The target is glycine cleavage system protein H from Victivallis vadensis.

Target sequence: MKLYCKEHLWLERRGNDWLLGLTDYAIAMLGEIIWLEFSNSLDCEQGTAIVTLESSKIAWEIVSPVTAEVIEWNPRLQDDPGLLNRSPEQQGWFCRLRNVQPDPSVWMPCEAYLNYTEGL

Starting nanobody, numbered sequentially: QVQLQESGGGLVQAGGSLRLSCAASGTILSRHLTGWYRQAPGKEREFVATITSSDRTRYADSVKGRFTISRDNAKNTVYLQMNSLKPEDTAVYYCAVSLRTGDFTQYWGQGTQVTVSS

Predicted structure:
Amino acid sequence: MKLYCKEHLWLERRGNDWLLGLTDYAIAMLGEIIWLEFSNSLDCEQGTAIVTLESSKIAWEIVSPVTAEVIEWNPRLQDDPGLLNRSPEQQGWFCRLRNVQPDPSVWMPCEAYLNYTEGL
Amino acid sequence: QVQLQESGGGLVQAGGSLRLSCAASGTILSRHLTGWYRQAPGKEREFVATITSSDRTRYADSVKGRFTISRDNAKNTVYLQMNSLKPEDTAVYYCAVSLRTGDFTQYWGQGTQVTVSS
Repeated sequence: MKLYCKEHLWLERRGNDWLLGLTDYAIAMLGEIIWLEFSNSLDCEQGTAIVTLESSKIAWEIVSPVTAEVIEWNPRLQDDPGLLNRSPEQQGWFCRLRNVQPDPSVWMPCEAYLNYTEGL
Repeated sequence: QVQLQESGGGLVQAGGSLRLSCAASGTILSRHLTGWYRQAPGKEREFVATITSSDRTRYADSVKGRFTISRDNAKNTVYLQMNSLKPEDTAVYYCAVSLRTGDFTQYWGQGTQVTVSS
């Protein structure tokens, strides 16, 4: 099961855990990612910064869309920021989270998200 | 309306120092990532330094150890202290604020000229 929010992040279920990452739409808007840094915290609080990105255009700060326990930060992405451009919605995940309760008023399925981005 | 105003540029001899300021209105800089970027004639704009909402800083390799980014929250101002300036630091320096990815909003100042003579 994969869910999307208006801030252009996705959650994908992995057993009792969830993967968190940026959508294809977000990466298209950000451009080529040349550097990134995780917060490397053991948890995240909704609204706090979890990733700093540097693109060819400008640097960005990504905030967590949820409050959760962080089980793992993606070591492949740390070693290869361009993975975020090549595979944002598969291999380019930021972190694996536990104790996520996706609010259905915030999180939407893929078709609803595609409709939302078309209205932008 | 968000506005960013750079100041502190000018002409300086190699080895000298300058302090650039980026004063903001219409947004609170401590809530966002602020960066300094520069563009020399005939070149693409390049990253210089950033300061995050959590006060973490990052520098381009070419300026590490010579430049320092900082923020004064009371004045809603971000600074770039530039020491040991070199002729290759000559450029127009811009500050920019990157808002959350949700709307991909960025604001840029008008730029301030820094010229380093040998």

Every structure and every effect on binding described here is computed rather than measured.

The first candidate makes two swaps in the binder, p.Arg58Val + p.Phe104Arg, and is predicted to be strongly deleterious. In the starting design, Arg58 in CDR2 lies against target Trp35 and forms a salt bridge with Glu54, while Phe104 in CDR3 nestles among target His8, Tyr25, Ala26, Met29 and Leu30. The variant has no reliable pose. Losing the salt bridge or putting a charge into that largely nonpolar patch could each be responsible.

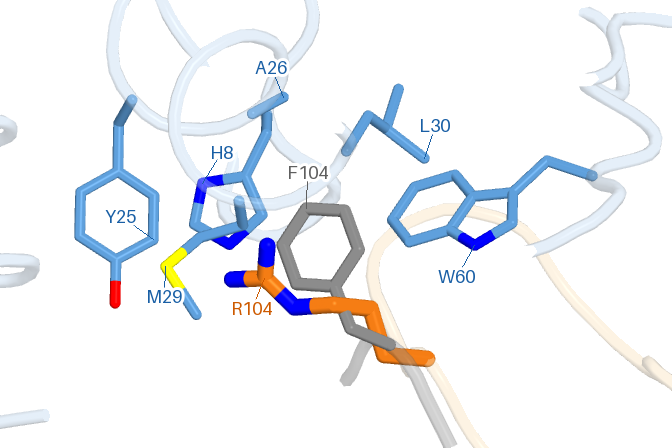
The p.Phe104Arg swap, old side chain in gray and new in orange, with target residues including His8, Met29 and Trp60 in blue. Throughout, dashed lines are the polar contacts of just the one model drawn; the discussion ignores those that don't recur across predictions.

In CDR1, p.Leu33Phe is also predicted to be strongly deleterious. Binder Leu33 rests on the target strand at Ala59, Trp60 and Glu61. With phenylalanine there, the nanobody cannot be placed confidently, which suggests that the ring is too bulky.

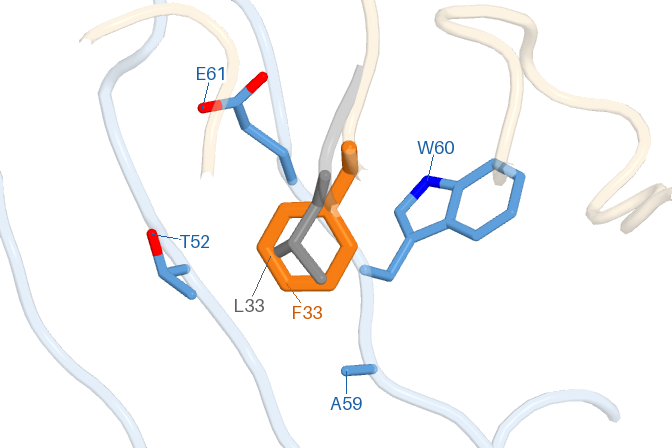
The p.Leu33Phe swap beside target Thr52, Ala59, Trp60 and Glu61.

The CDR2 swap p.Ser54Gly is predicted to be neutral. Serine and glycine both only graze target Glu61, so the hydroxyl seems dispensable. Binder Arg100 gains packing against target Val63, but the starting design is kept.

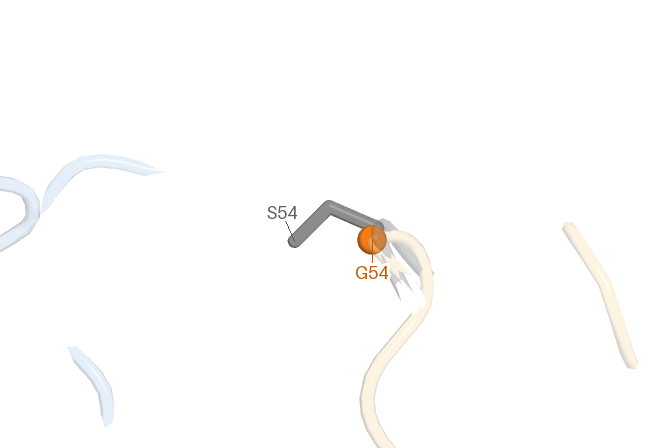
The p.Ser54Gly swap, with no target residue close enough to draw.

For p.Phe104Gln, the prediction is strongly deleterious. No dependable pose remains once a polar amide replaces the ring that sat against target Ala26, Met29 and Leu30. This single swap points to a need for nonpolar packing at binder position 104.

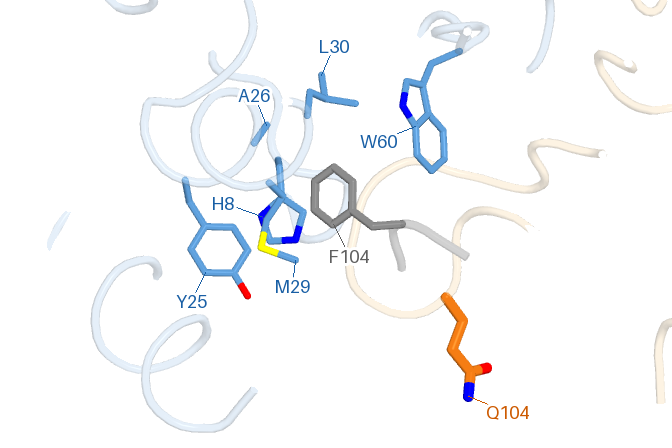
The p.Phe104Gln variant laid onto the earlier pose, near target His8, Tyr25, Met29 and Leu30.

The candidate p.Arg56Lys + p.Phe104Leu is predicted to be neutral and is not carried forward. In CDR2, Arg56 makes a salt bridge with target Glu37 and a hydrogen bond to the Phe38 backbone, whereas lysine hardly reaches Glu37. Binder Leu104 keeps most of the ring's partners, trading target Leu30 for Trp60. Another hydrophobic side chain can apparently fill this patch, and the Arg56 bonds look dispensable in this combination.

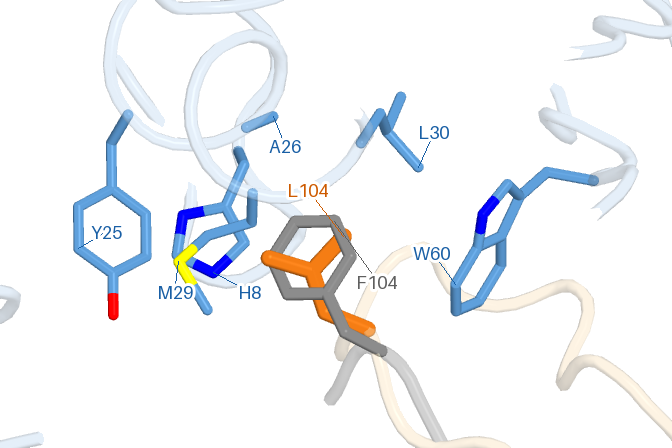
The p.Phe104Leu swap among target His8, Tyr25, Ala26, Met29, Leu30 and Trp60.

Together, p.Thr52Phe + p.Ser98Gln are predicted to be strongly deleterious. The binder's Thr52, in CDR2, only brushes the target's Thr52 and Glu61, while Ser98 in CDR3 hydrogen-bonds to the target Ala59 backbone and lies against Trp60. Both replacements are larger, so crowding may explain why no credible complex emerges, though neither can be singled out.

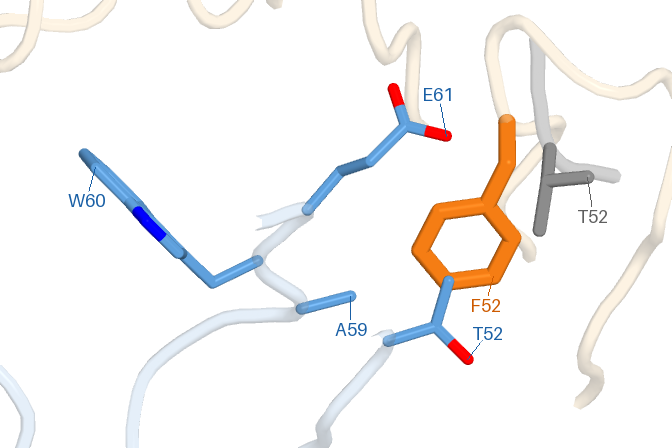
The binder's p.Thr52Phe swap facing target Thr52, Ala59, Trp60 and Glu61.

With p.Ser53Leu + p.Arg58Tyr, both in CDR2, the predicted effect is strongly deleterious. Binder Ser53 hydrogen-bonds to target Glu61 through both backbone and side chain. Leucine has no hydroxyl to offer, and tyrosine cannot reproduce the salt bridge to target Glu54. Either loss could account for the uncertain pose.

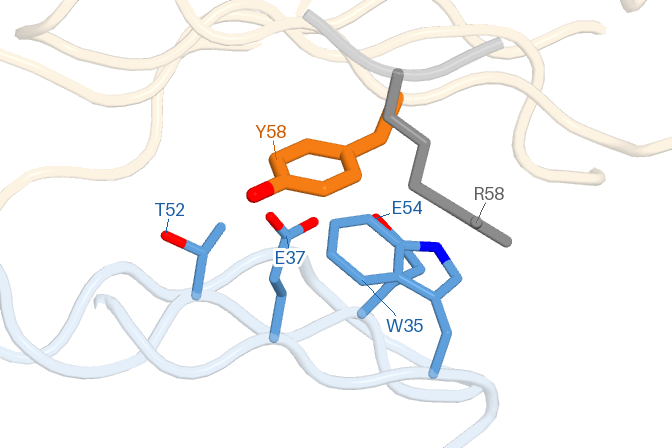
The p.Arg58Tyr swap near target Trp35, Glu37, Thr52 and Glu54.

The CDR3 candidate p.Arg100His + p.Thr105Ile is predicted to be beneficial and becomes the best design so far. Where Arg100 only skimmed target Trp60 and Val63, histidine hydrogen-bonds to Glu61 and settles against Val63, perhaps because a compact ring fits better than a long chain. Position 105 stays marginal to target Trp60. Binder Phe104 gains target Trp60 but loses Tyr25, and binder Tyr37 and Thr101 lose packing on target Ile58 and Ile62, respectively. The swaps are not tested separately, and both carry forward.

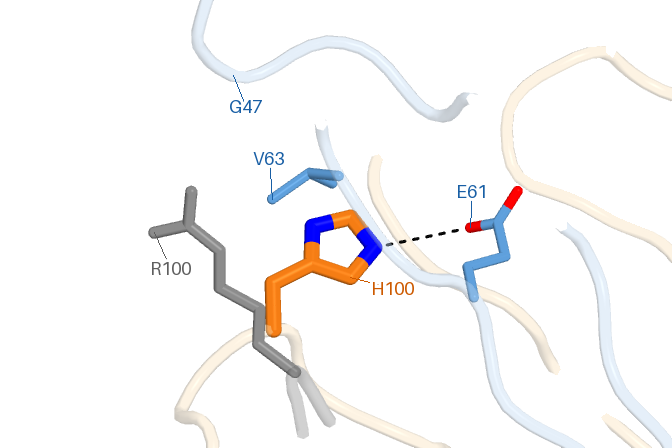
The p.Arg100His swap beside target Gly47, Glu61 and Val63.

On this new background, p.Ser98Glu is predicted to be strongly deleterious. Glutamate still lies against target Trp60 and even hydrogen-bonds to it, but serine's bond to the target Ala59 backbone disappears. Packing gained elsewhere does not compensate. A short, uncharged donor probably suits this spot better than a longer carboxylate.

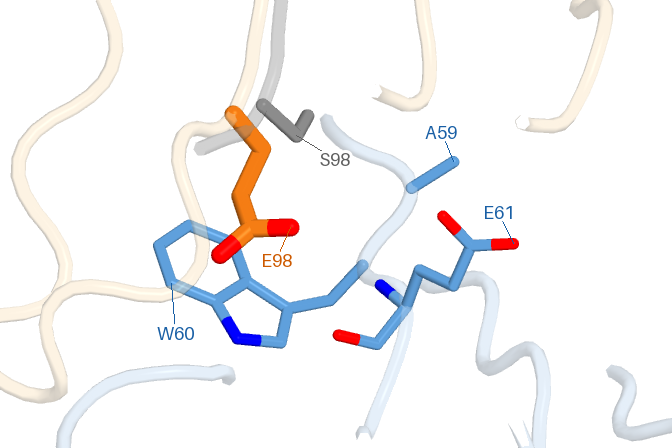
The p.Ser98Glu swap against target Ala59, Trp60 and Glu61.

The pairing p.Arg31Pro + p.Thr50Ser is likewise predicted to be strongly deleterious. Arg31 in CDR1 and Thr50 in CDR2 lightly touch target Glu61 and Ala59, respectively, and neither replacement holds a steady contact. Target Glu61 also loses its hydrogen bonds to binder His100 and the Ser53 backbone. The damage may be indirect, through altered loop shape.

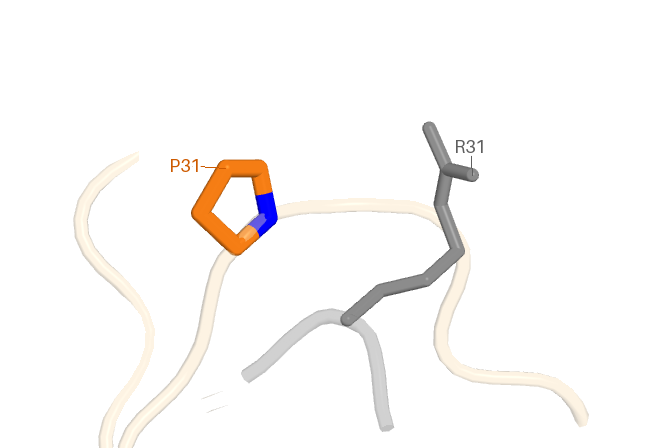
The p.Arg31Pro swap, with the old binder laid onto the new pose and no target residue near enough to draw.

For p.Ser54His + p.Phe104Asp, a strongly deleterious effect is predicted. Binder Ser54 is peripheral, but Phe104 sits against target Ala26, Met29, Leu30 and Trp60. Burying a carboxylate there should be costly and could explain the lack of a trustworthy pose, although the histidine may contribute.

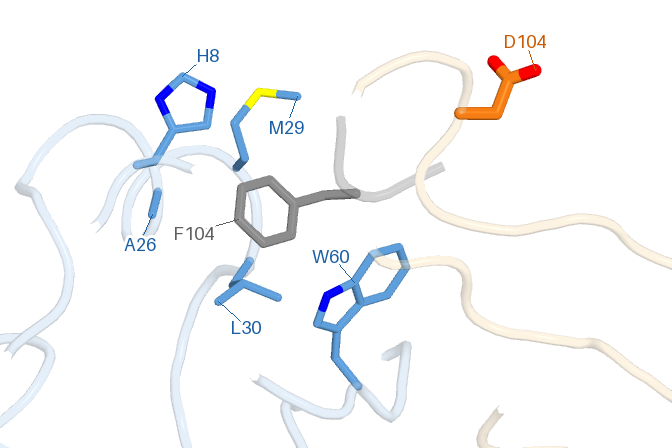
The p.Phe104Asp variant laid onto the earlier pose, near target Ala26, Met29, Leu30 and Trp60.

Introducing two tyrosines, p.Arg58Tyr + p.Phe104Tyr, is predicted to be strongly deleterious. The first removes the charge that pairs with target Glu54, and the second brings a hydroxyl to the nonpolar patch. No reliable placement results, and whether Tyr104 alone would be tolerated remains open.

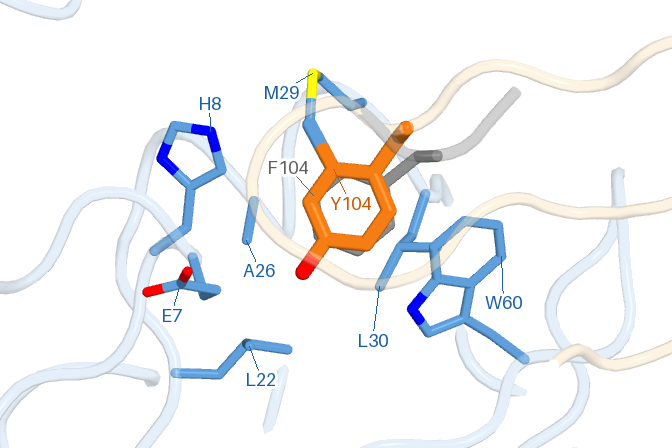
The p.Phe104Tyr swap among target residues including His8, Leu22, Met29 and Trp60.

The candidate p.Leu33Phe + p.Arg58Lys is predicted to be strongly deleterious too, with no convincing pose. Lysine keeps the positive charge that faced target Glu54, but phenylalanine at binder position 33 was already damaging alone. The result therefore says little about lysine.

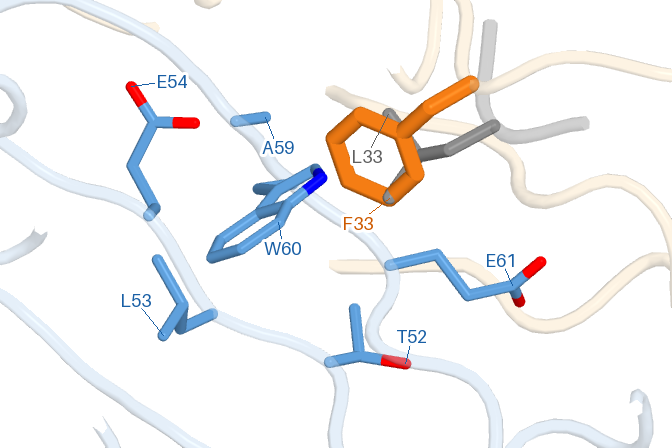
The p.Leu33Phe swap near target residues including Glu54, Ala59, Trp60 and Glu61.

By itself, p.Ser54Lys is predicted to be deleterious. Lysine grazes target Ala49 as well as Glu61, while binder Leu33 gains a backbone hydrogen bond to target Glu61 and framework Tyr37 and Trp108 gain packing against target Ile58. These contacts do not explain the setback.

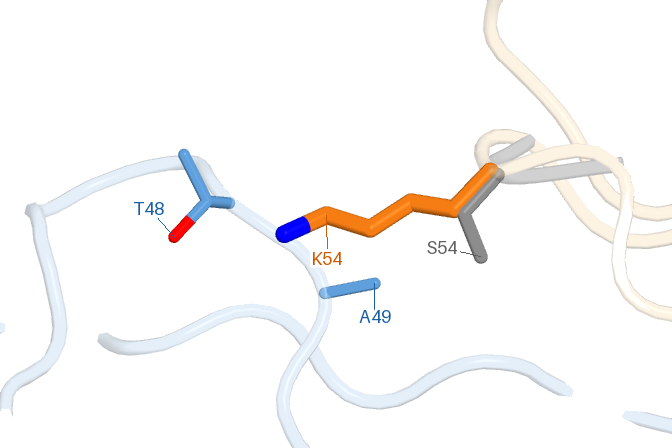
The p.Ser54Lys swap beside target Thr48 and Ala49.

Combining p.Ser53Gly + p.Phe104Gln is predicted to be strongly deleterious. Glycine lacks the hydroxyl that bonds to target Glu61, and glutamine again replaces the ring lying against target Ala26, Met29, Leu30 and Trp60. The nanobody finds no settled position. Since the glutamine alone has that effect on the starting design, the cost of the glycine cannot be judged.

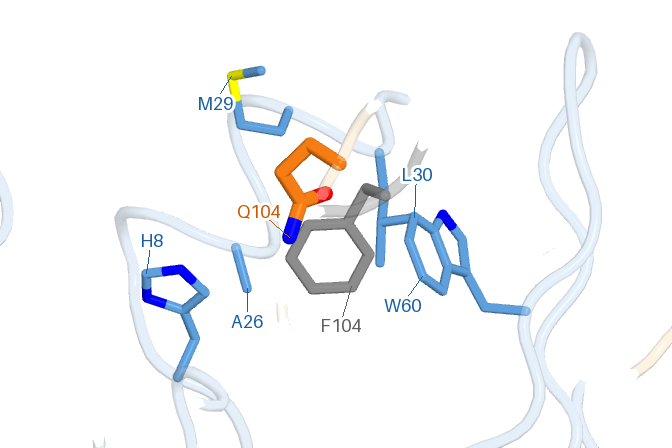
The p.Phe104Gln swap among target His8, Ala26, Met29, Leu30 and Trp60.

The swap p.Leu33Ile is predicted to be beneficial and joins the best design so far. Isoleucine preserves the packing against target Ala59, Trp60 and Glu61 and adds a hydrogen bond from its own backbone to Glu61. Binder Tyr37 and Ser98 gain contact with target Ile58, and binder His100 trades its bond to target Glu61 for one to the Glu7 backbone. Isoleucine branches closer to the backbone than leucine, which may improve the fit without the bulk of phenylalanine.

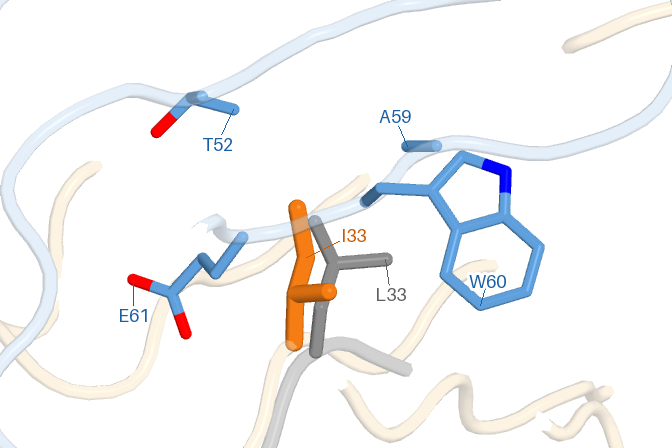
The p.Leu33Ile swap beside target Thr52, Ala59, Trp60 and Glu61.

With p.His32Tyr + p.Ile105Arg, the predicted effect is beneficial, and both swaps enter the best design so far. Before and after, binder position 32 in CDR1 only skims target Glu61, and position 105 in CDR3 only skims target Trp60. The contacts shift elsewhere in CDR3. Binder Thr101 takes over the bond to the target Glu7 backbone from His100, the binder Gly102 backbone bonds to target His8, and binder Phe104 regains target Tyr25, while His100 loses packing against target Leu9 and Ile62. The benefit may come from this reseating of the loop, and neither swap can be credited alone.

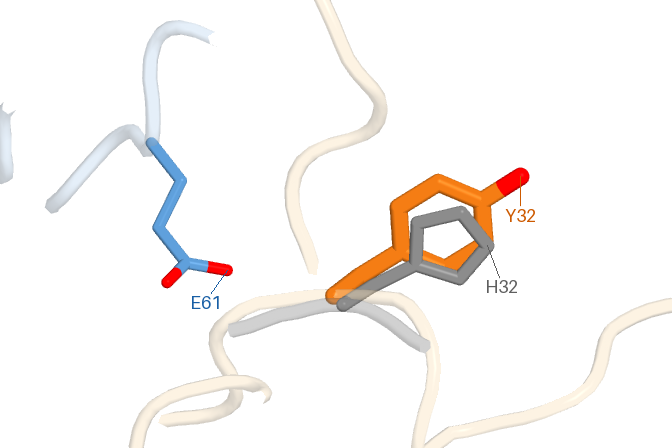
The p.His32Tyr swap near target Glu61.

The candidate p.Arg105Phe is predicted to be deleterious. Like arginine, phenylalanine makes only glancing contact with target Trp60. Binder Thr50 gains a hydrogen bond to target Glu54, but binder Phe47 and Ala96 lose their packing against target Glu54 and Ile58, respectively, and binder Thr101 loses its bond to the target Glu7 backbone. Position 105 thus seems to act indirectly, perhaps through the way CDR3 sits.

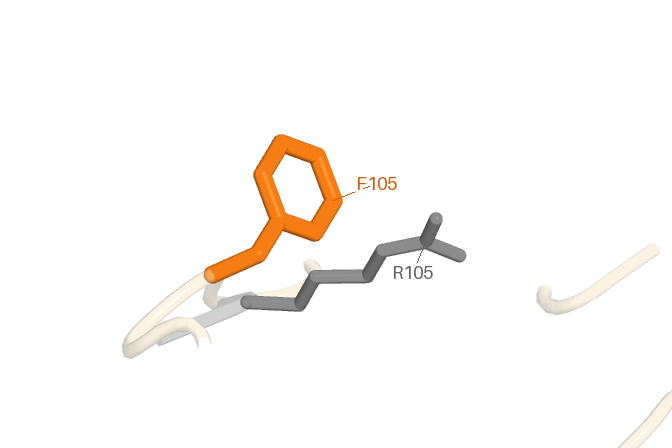
The p.Arg105Phe swap, with no target residue close enough to appear.

On its own, p.Phe104Arg is predicted to be strongly deleterious. The ring lies among target His8, Tyr25, Ala26, Met29, Leu30 and Trp60, whereas arginine keeps no lasting contact with the target. The nearby bond between binder Thr101 and the target Glu7 backbone goes as well. A charged side chain appears unable to settle in this patch, in keeping with the other candidates that make position 104 more polar.

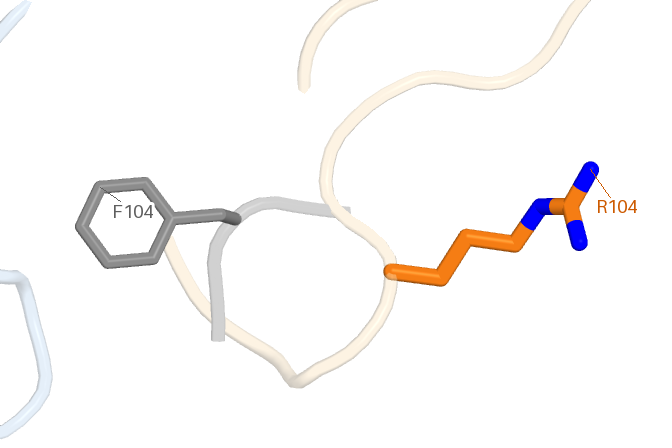
The p.Phe104Arg swap, with the old binder laid onto the new pose and no target residue close enough to draw.

The best design overall carries p.His32Tyr + p.Leu33Ile + p.Arg100His + p.Thr105Arg relative to the start. Together these swaps are predicted to be strongly beneficial, and the interface is modelled with confidence.

Final nanobody: QVQLQESGGGLVQAGGSLRLSCAASGTILSRYITGWYRQAPGKEREFVATITSSDRTRYADSVKGRFTISRDNAKNTVYLQMNSLKPEDTAVYYCAVSLHTGDFRQYWGQGTQVTVSS

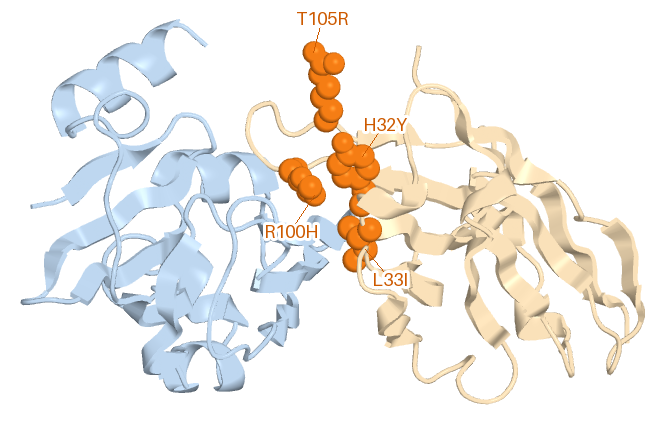
The whole final complex, with the target in pale blue, the binder in pale orange and the side chains that differ from the start as orange spheres.

The predictions favor a binder that fills the target's nonpolar patch around Ala26, Met29, Leu30 and Trp60 and fits closely along its strand from Ile58 to Val63. For the patch, binder position 104 needs a hydrophobic side chain. Phenylalanine serves and leucine appears tolerated, while glutamine and arginine are each strongly disfavored alone, as are the pairs containing aspartate or tyrosine. Along the strand, binder position 33 does best with a medium aliphatic side chain, isoleucine ahead of leucine, and position 98 with a small serine that can bond to the target Ala59 backbone. Binder Tyr37, Ala96, Gln106 and Trp108 gather around target Ile58, though no swap tests them.

In CDR2, the predictions favor keeping Ser53 for its bonds to target Glu61 and Arg58 for its contacts with target Trp35 and Glu54, although the evidence for both comes only from paired swaps. The salt bridge from binder Arg56 to target Glu37 looks less important, and binder position 54 does best small, as serine or glycine. Binder Tyr32, His100 and Arg105 each arrive in a beneficial pair, so their separate contributions are uncertain. The clearest things to avoid in the binder are a polar or charged side chain at 104, phenylalanine at 33 and glutamate at 98, followed by lysine at 54 and phenylalanine in place of arginine at 105. Even positions that hardly touch the target deserve care, since p.Arg31Pro + p.Thr50Ser is predicted to cost a great deal.